# Shaping a nanobody interface against RimP

The surface that the nanobody covers on ribosome maturation factor RimP, from a Flavobacteriales bacterium, is largely helical. It combines a hydrophobic patch, partly formed by the N-terminal loop, with an acidic stretch and a region where arginine lies beside aromatic side chains.

Target sequence: MPPLLLSILMLNKETLIQLVGDYICENESIFLVYLNISKSNQIEILIDSFDGINIKNCISLSRYIESFLDRDVCDFSLQVASAGLSEPFKVFKQYKKNIGKCVNVFLKTGQELIGKMIDAEEGKGIILETSANKKEGKKKIKIIEQQSLSFDKIDKTKIVISF

Starting nanobody: QVQLQESGGGVVGPGGSLRLACAFSGRPISKFMMAWFRQTPGEERDFVAAILRATGFTSYGDFVEGRFTITRDNAKNTVNLQMNFLKPEDTADYYCAAYEFDLDGDSSLYWGQGTQVTVSS

The predicted pose of the binder on its target:
């Protein structure tokens, strides 16, 4: 039984990112959302997909990474999961995936905005569409407004979940 | 039916260079992580270099110290190890290895037969 492959890659964040990239490179719809390794070797990986993520994708990636690690050499824990719907967006591809959907945007000022995200541009921000009824004389009209929100003014963004 | 055959070993003086080749057959080399290991008598195989199957990310053993370079040619179905600034400590049998991950079955590790490198003063 050769101990060979499990010892060739040092357990660190850079190596784990490369293994994840190597696994998902053939499926461009899957992307990394979050990766962390603690000082106690607790590894957390979140993935998502433009086409929807399933538990088999998470299991397969987990097994791929574990095939390079040797539990006889070091203790570690590995959790690979899909990004949760109730969690804030962590990467730009989550914004891109959800163009056209309702989001809740929390600004750094503490202001909260709810609207349809109609566009997103990496490194810049989003365009949020909101509506309000406005009374003009005896009539009520629906006012559709678009506003550009820079990422540096956004604290967090969440999908609006319907029950 | 996967087969690996190393070549390019030989005798060289200190500071010299050798280029090892691994001919891979039976399946496309692009489906495998490829690696080189080395072994001296009575010792376990030491990791030399690896190249990941899809991204081409490379990794080297600490003793390499920038002297070796692994490359892969998917069109020729080969992996190579360029070894420069060779030292007597590099004397060993060098083995090509291929690794294939399989989600539903056992992952597979294939070995070549080895090629001898001797660095003599």
């Amino acid at each position: 039984m050769p101990p060979l492959l499990l010892s060739i890659l040092m357990l660190n964040k850079e190596t784990l990112i490369q293994l994840v990239g190597d696994y998902i490179c053939e499926n461009e719809s899957i992307f990394l959302v979050y990766l962390n390794i603690s000082k106690s070797n607790q590894i957390e990986i979140l993935i998502d997909s433009f086409d929807g993520i399933n538990i088999k994708n998470c299991i397969s990636l987990s097994r791929y990474i574990e095939s390079f690690l040797d539990r006889d050499v070091c203790d570690f824990s590995l959790q690979v999961a899909s990004a949760g719907l109730s969690e804030p967006f962590k990467v730009f591809k989550q914004y891109k995936k959800n163009i056209g959907k309702c989001v809740n945007v929390f600004l750094k000022t503490g202001q909260e905005l709810i609207g349809k995200m109609i566009d997103a541009e990496e490194g810049k921000g989003i365009i949020l569409e909101t509506s309000a009824n406005k009374k003009e004389g005896k009539k009520k009209i629906k006012i559709i407004e678009q506003q550009s929100l820079s990422f540096d003014k956004i604290d967090k963004t969440k999908i609006v979940i319907s029950f | 039916q996967v087969q690996l055959q190393e070549s390019g070993g030989g005798v060289v003086g200190p500071g010299g260079s050798l280029r090892l080749a691994c001919a891979f057959s039976g399946r496309p080399i692009s489906k495998f992580m490829m690696a080189w290991f080395r072994q001296t008598p009575g010792e376990e195989r030491d990791f030399v270099a690896a190249i990941l199957r899809a991204t081409g990310f490379t990794s080297y053993g600490d003793f390499v110290e920038g002297r070796f370079t692994i490359t892969r040619d998917n069109a020729k179905n080969t992996v190579n190890l360029q070894m420069n600034f060779l030292k007597p400590e590099d004397t060993a049998d060098y083995y090509c290895a291929a690794y294939e991950f399989d989600l539903d079955g056992d992952s597979s590790l294939y070995w070549g037969q080895g090629t001898q490198v001797t660095v003599s003063s």

Initially, CDR2 faces the acidic target residues D22 and E26, CDR3 lies across target R63, Y64 and F68, and the nanobody's framework residues F37 and F47 cover target I8. Numbering is sequential along each chain and follows no antibody scheme.

All structures and effects described here come from computation, with no experimental measurement. Each step mutates the reference, meaning the best nanobody so far.

## 1. Positions 53, 99 and 101

The first step changes R to Y at position 53, Y to K at position 99 and F to W at position 101. In CDR2, R53 forms a salt bridge with target E26; in CDR3, Y99 contacts target L5, S67 and F68, and F101 rests on target R63 and Y64.

The variant is expected to be a much weaker binder. It cannot be placed reliably, so contacts offer no explanation, although a lysine beside the hydrophobic patch could be costly.

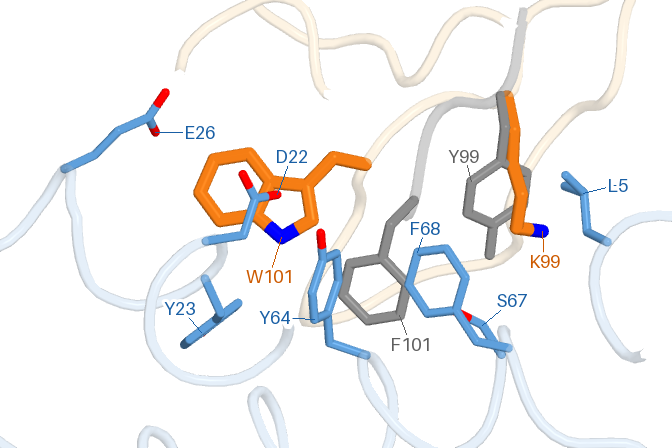
F to W at position 101 and Y to K at position 99 are overlaid on the reference pose, with old side chains gray, new ones orange and target residues, including Y64 and F68, blue. These views use one predicted model apiece and draw its polar contacts as dashes; a bond that most other predictions lack is treated as absent in the text.

## 2. Positions 55 and 101

The mutations are T to S at position 55 and F to H at position 101. In CDR2, T55 lies against target G21 and hydrogen-bonds to D22, while nanobody F101 covers target R63 and Y64.

A weaker binder is expected. The serine bonds to target Q18 instead, and the histidine retains only Y64. Both smaller side chains may cover the helices less well.

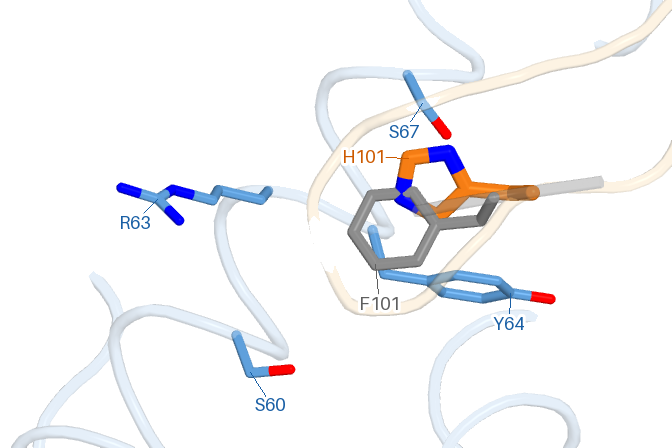
F to H at position 101 is shown beside target R63 and Y64.

## 3. Positions 53 and 55

This step changes R to D at position 53 and T to R at position 55, replacing the partners of target E26 and D22, respectively.

The result is expected to be a far weaker binder, and its pose is uncertain. Repulsion between the new aspartate and the acidic stretch is one possible cause.

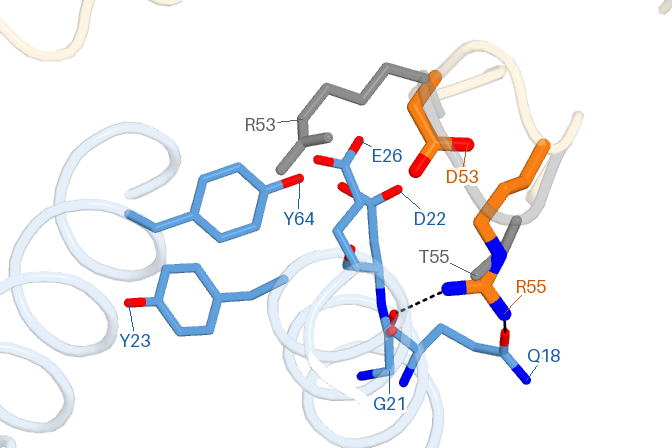
R to D at position 53 and T to R at position 55 appear with target D22 and E26.

## 4. Positions 53 and 101

Here R to G at position 53 accompanies F to M at position 101. The arginine pairs with target E26, and the phenylalanine meets target R63 and Y64.

This nanobody is expected to be a much weaker binder. No dependable pose emerges, but a looser CDR2 and the missing aromatic ring could each contribute.

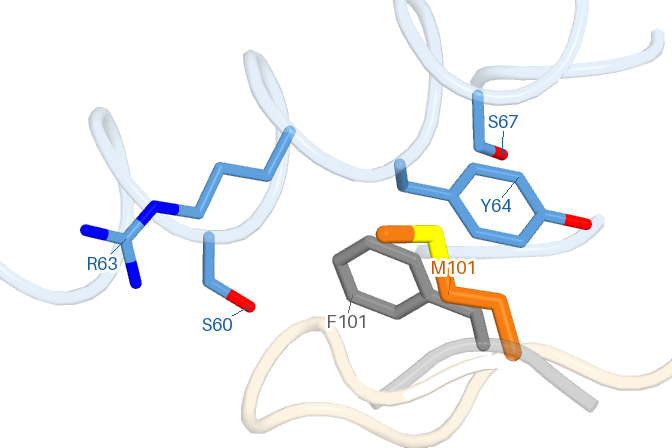
F to M at position 101 is drawn near target R63 and Y64.

## 5. Positions 107 and 108

The CDR3 mutations S to D at position 107 and S to K at position 108 replace serines that have no lasting contact with the target.

The variant is expected to be a stronger binder and becomes the reference. The aspartate forms a salt bridge with target R63, while the lysine finds no steady partner. Nanobody D102 gains a backbone hydrogen bond to target R63, and nanobody L52 and F101 reach target F68 and Y23, respectively. These gains may outweigh the lost bonds to target E26 and S67, though neither mutation is tested alone.

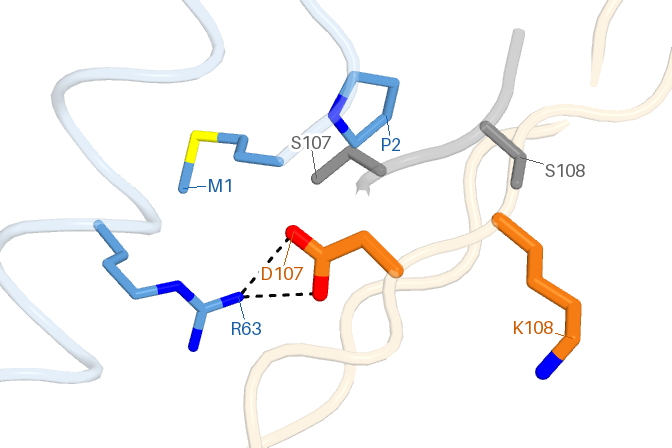
S to D at position 107 and S to K at position 108 appear with target P2 and R63.

## 6. Positions 33, 53 and 102

This step combines M to P at position 33, R to K at position 53 and D to N at position 102. In CDR1, M33 touches target L5, I8 and F68. The arginine now pairs with target D22, and the aspartate's backbone bonds to target R63.

A stronger binder is expected, and all three mutations are carried forward. Proline keeps only target F68, lysine hydrogen-bonds to target D22, and asparagine preserves the backbone bond. Nanobody Y99 also regains its bond to target S67. Proline may steady CDR1, but its share cannot be separated.

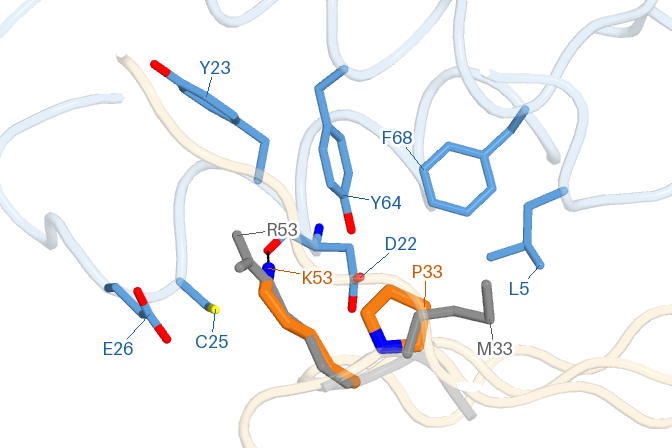
M to P at position 33 and R to K at position 53 are shown with target D22 and F68.

## 7. Positions 57 and 107

The mutations are F to M at position 57, where the CDR2 ring lies against target T15 and Q18, and D to Y at position 107, where the aspartate pairs with target R63.

Together they are expected to give a far weaker binder. Without a trustworthy pose, lost ring packing and excess bulk near target R63 remain conjectures.

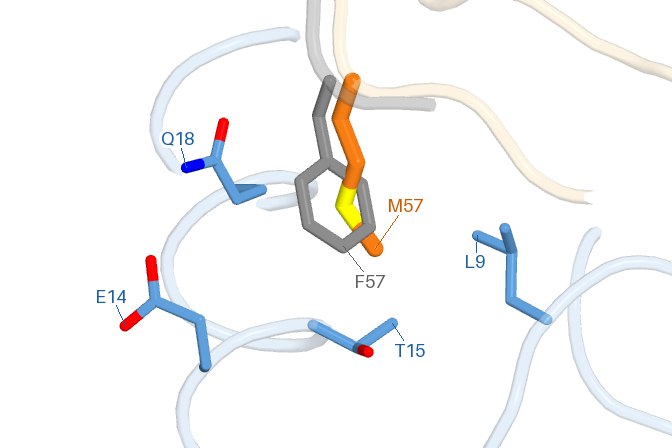
F to M at position 57 is drawn beside target T15 and Q18.

## 8. Positions 33, 53 and 99

Here P to M at position 33 and K to R at position 53 join Y to H at position 99. Proline touches target F68, lysine bonds to target D22, and tyrosine contacts target S67 and F68.

The variant is expected to be a weaker binder. Methionine adds target I8 and arginine pairs with target E26, but histidine lacks the hydrogen bond to target S67, and nanobody F101 loses target Y23 and S60. CDR3 may therefore sit less well.

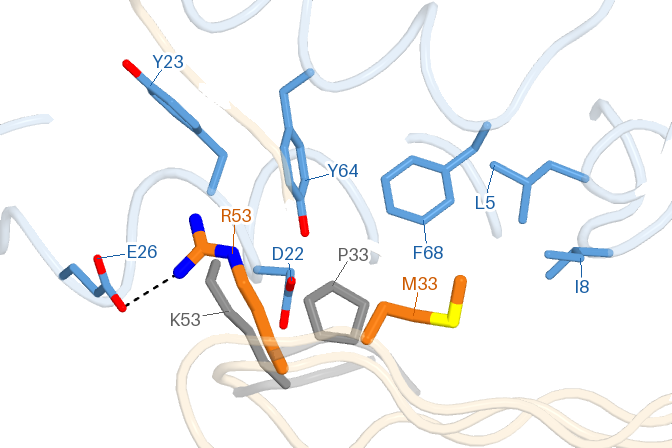
P to M at position 33 and K to R at position 53 appear with target I8, E26 and F68.

## 9. Positions 35 and 107

This step changes A to V at position 35 in CDR1 and D to Q at position 107. The alanine only grazes target L6, whereas the aspartate forms the salt bridge with target R63.

An equally strong binder, or nearly so, is expected, and the reference stays. Valine brushes target I8, and glutamine rests on target L4. The salt bridge appears dispensable here, perhaps because new packing compensates.

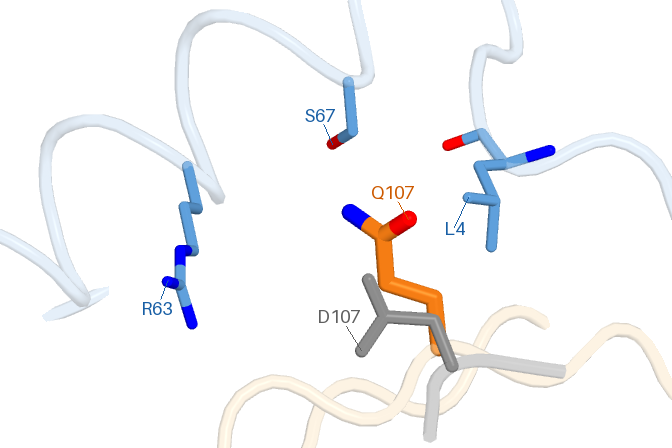
D to Q at position 107 is shown with target L4 and R63.

## 10. Positions 53 and 99

The mutations K to R at position 53 and Y to H at position 99 recur, now with nanobody P33 retained. The outgoing residues hydrogen-bond to target D22 and S67, respectively.

The pair is expected to make a weaker binder. Arginine packs broadly and forms a salt bridge with target D22, while histidine touches target L6 and F68 but loses S67. Losing tyrosine may thus be the cost here and in step 8, although arginine cannot be excluded.

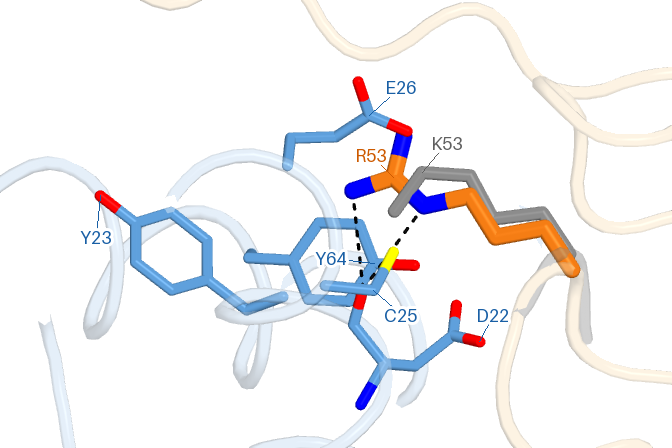
K to R at position 53 is drawn among target D22, C25, E26 and Y64.

## 11. Positions 35, 55 and 103

This step brings A to E at position 35, T to D at position 55 and L to S at position 103. Threonine engages target Q18, G21 and D22; alanine skims target L6, and the CDR3 leucine skims target Y23, S60 and R63.

The expectation is a weaker binder. Glutamate meets target L6 and serine remains peripheral, but aspartate loses steady contact altogether, plausibly repelled by target D22.

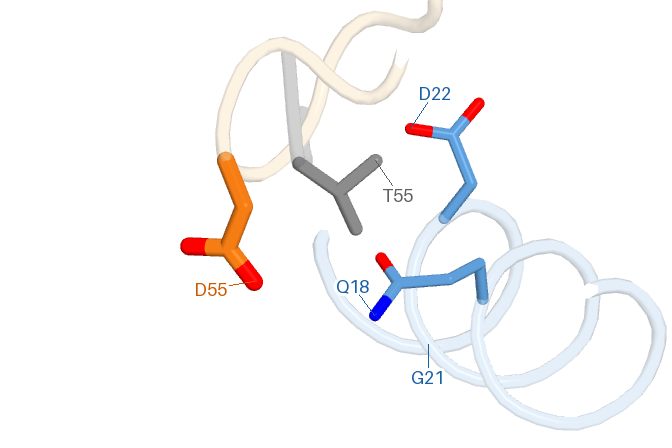
T to D at position 55 appears beside target Q18, G21 and D22.

## 12. Positions 50 and 103

The mutations are A to V at position 50 in CDR2 and L to P at position 103. The alanine has no consistent partner, and the leucine lightly touches target Y23, S60 and R63.

This variant is expected to be a stronger binder and becomes the reference. Valine reaches target I8, proline's backbone accepts a hydrogen bond from target R63, and nanobody K53 gains target C25. Fuller hydrophobic packing and a stiffer CDR3 may both help.

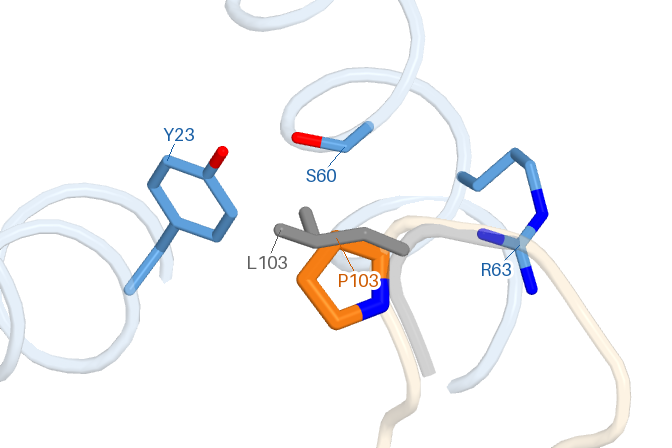
L to P at position 103 is shown with target Y23, S60 and R63.

## 13. Positions 33 and 101

Here P to G at position 33 accompanies F to R at position 101. Proline rests on target F68, and phenylalanine sits among target Y23, S60, R63 and Y64.

A much weaker binder is expected. Glycine makes no stable contact. Arginine keeps the tyrosines and bonds to target S60, yet target R63 loses both this packing partner and its bond to nanobody N102. Added flexibility and neighbouring positive charges are plausible causes.

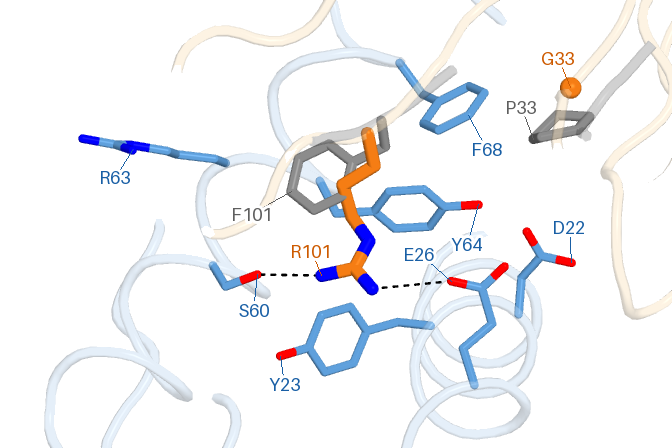
P to G at position 33 and F to R at position 101 appear with target Y23, R63, Y64 and F68.

## 14. Positions 54 and 107

This step changes A to E at position 54 and D to N at position 107. The CDR2 alanine lies against target D22 and C25, and the aspartate pairs with target R63.

The result is expected to be a weaker binder. Glutamate keeps the alanine's contacts but approaches target E26, and asparagine only grazes target P2 and R63. Since step 9 tolerates losing the salt bridge, repulsion between the acids seems the likelier cause.

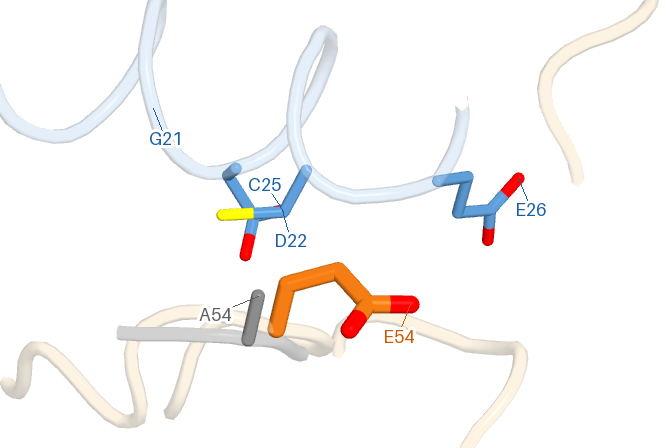
A to E at position 54 is drawn beside target D22, C25 and E26.

## 15. Positions 50, 103 and 107

The mutations are V to A at position 50, P to L at position 103 and D to G at position 107. Valine touches target I8, while proline and aspartate both engage target R63.

This nanobody is expected to be a weaker binder. Alanine still reaches target I8, but leucine and glycine make only glancing contacts, and nanobody N102 loses its backbone bond. Releasing target R63 probably explains the decline.

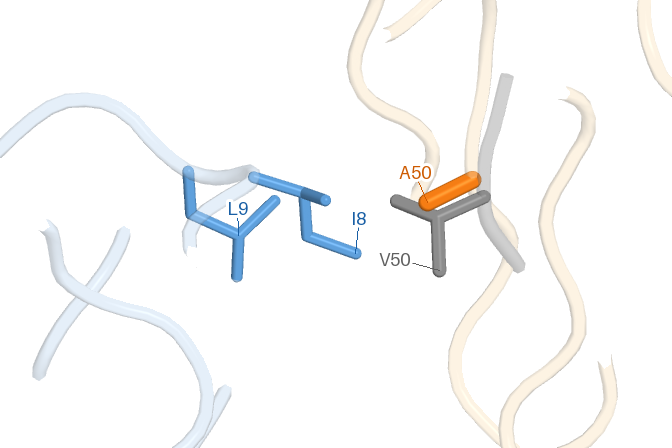
V to A at position 50 is shown with target I8 and L9.

## 16. Positions 59 and 99

Here S to A at position 59 joins Y to F at position 99. The CDR2 serine brushes target L9; the tyrosine lies against target L6, Y64, S67 and F68 and hydrogen-bonds to S67.

The variant is expected to be a comparable binder, leaving the reference unchanged. Both replacements keep the earlier packing, which suggests that the ring at position 99 matters more than its hydroxyl.

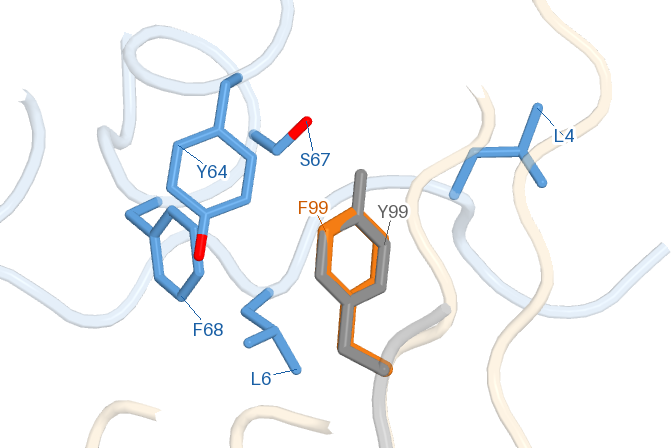
Y to F at position 99 appears among target L6, Y64, S67 and F68.

## The resulting design and what the target favors

The best design is that of step 12, carrying P33, V50, K53, N102, P103, D107 and K108. It is expected to be a much stronger binder than the starting nanobody, although its interface is predicted with only moderate confidence.

Final nanobody: QVQLQESGGGVVGPGGSLRLACAFSGRPISKFPMAWFRQTPGEERDFVAVILKATGFTSYGDFVEGRFTITRDNAKNTVNLQMNFLKPEDTADYYCAAYEFNPDGDDKLYWGQGTQVTVSS

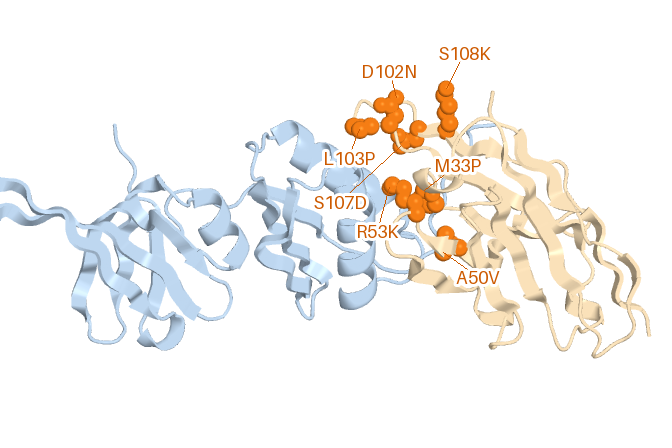
The whole final complex shows the target in pale blue and the nanobody in pale orange, with side chains that differ from the start as orange spheres.

The predictions favor nonpolar cover for target L6, I8 and F68, supplied by nanobody P33, F37, F47, V50 and a tyrosine or phenylalanine at position 99. Around target R63, they favor phenylalanine at position 101 and backbone hydrogen bonds from nanobody N102 and P103. Nanobody D107 and D104 pair with target R63 and K56, respectively, though glutamine at position 107 is tolerated alongside valine at position 35. Against the acidic helix, the preferred CDR2 carries K53 and small, neutral A54 and T55, flanked by hydrophobic L52 and F57.

Because every step combines mutations, these preferences remain inferences. With that caution, the predictions argue against acidic residues at positions 53 to 55, glycine at positions 33 and 53, lysine or histidine at position 99, and replacing the phenylalanines at positions 57 and 101.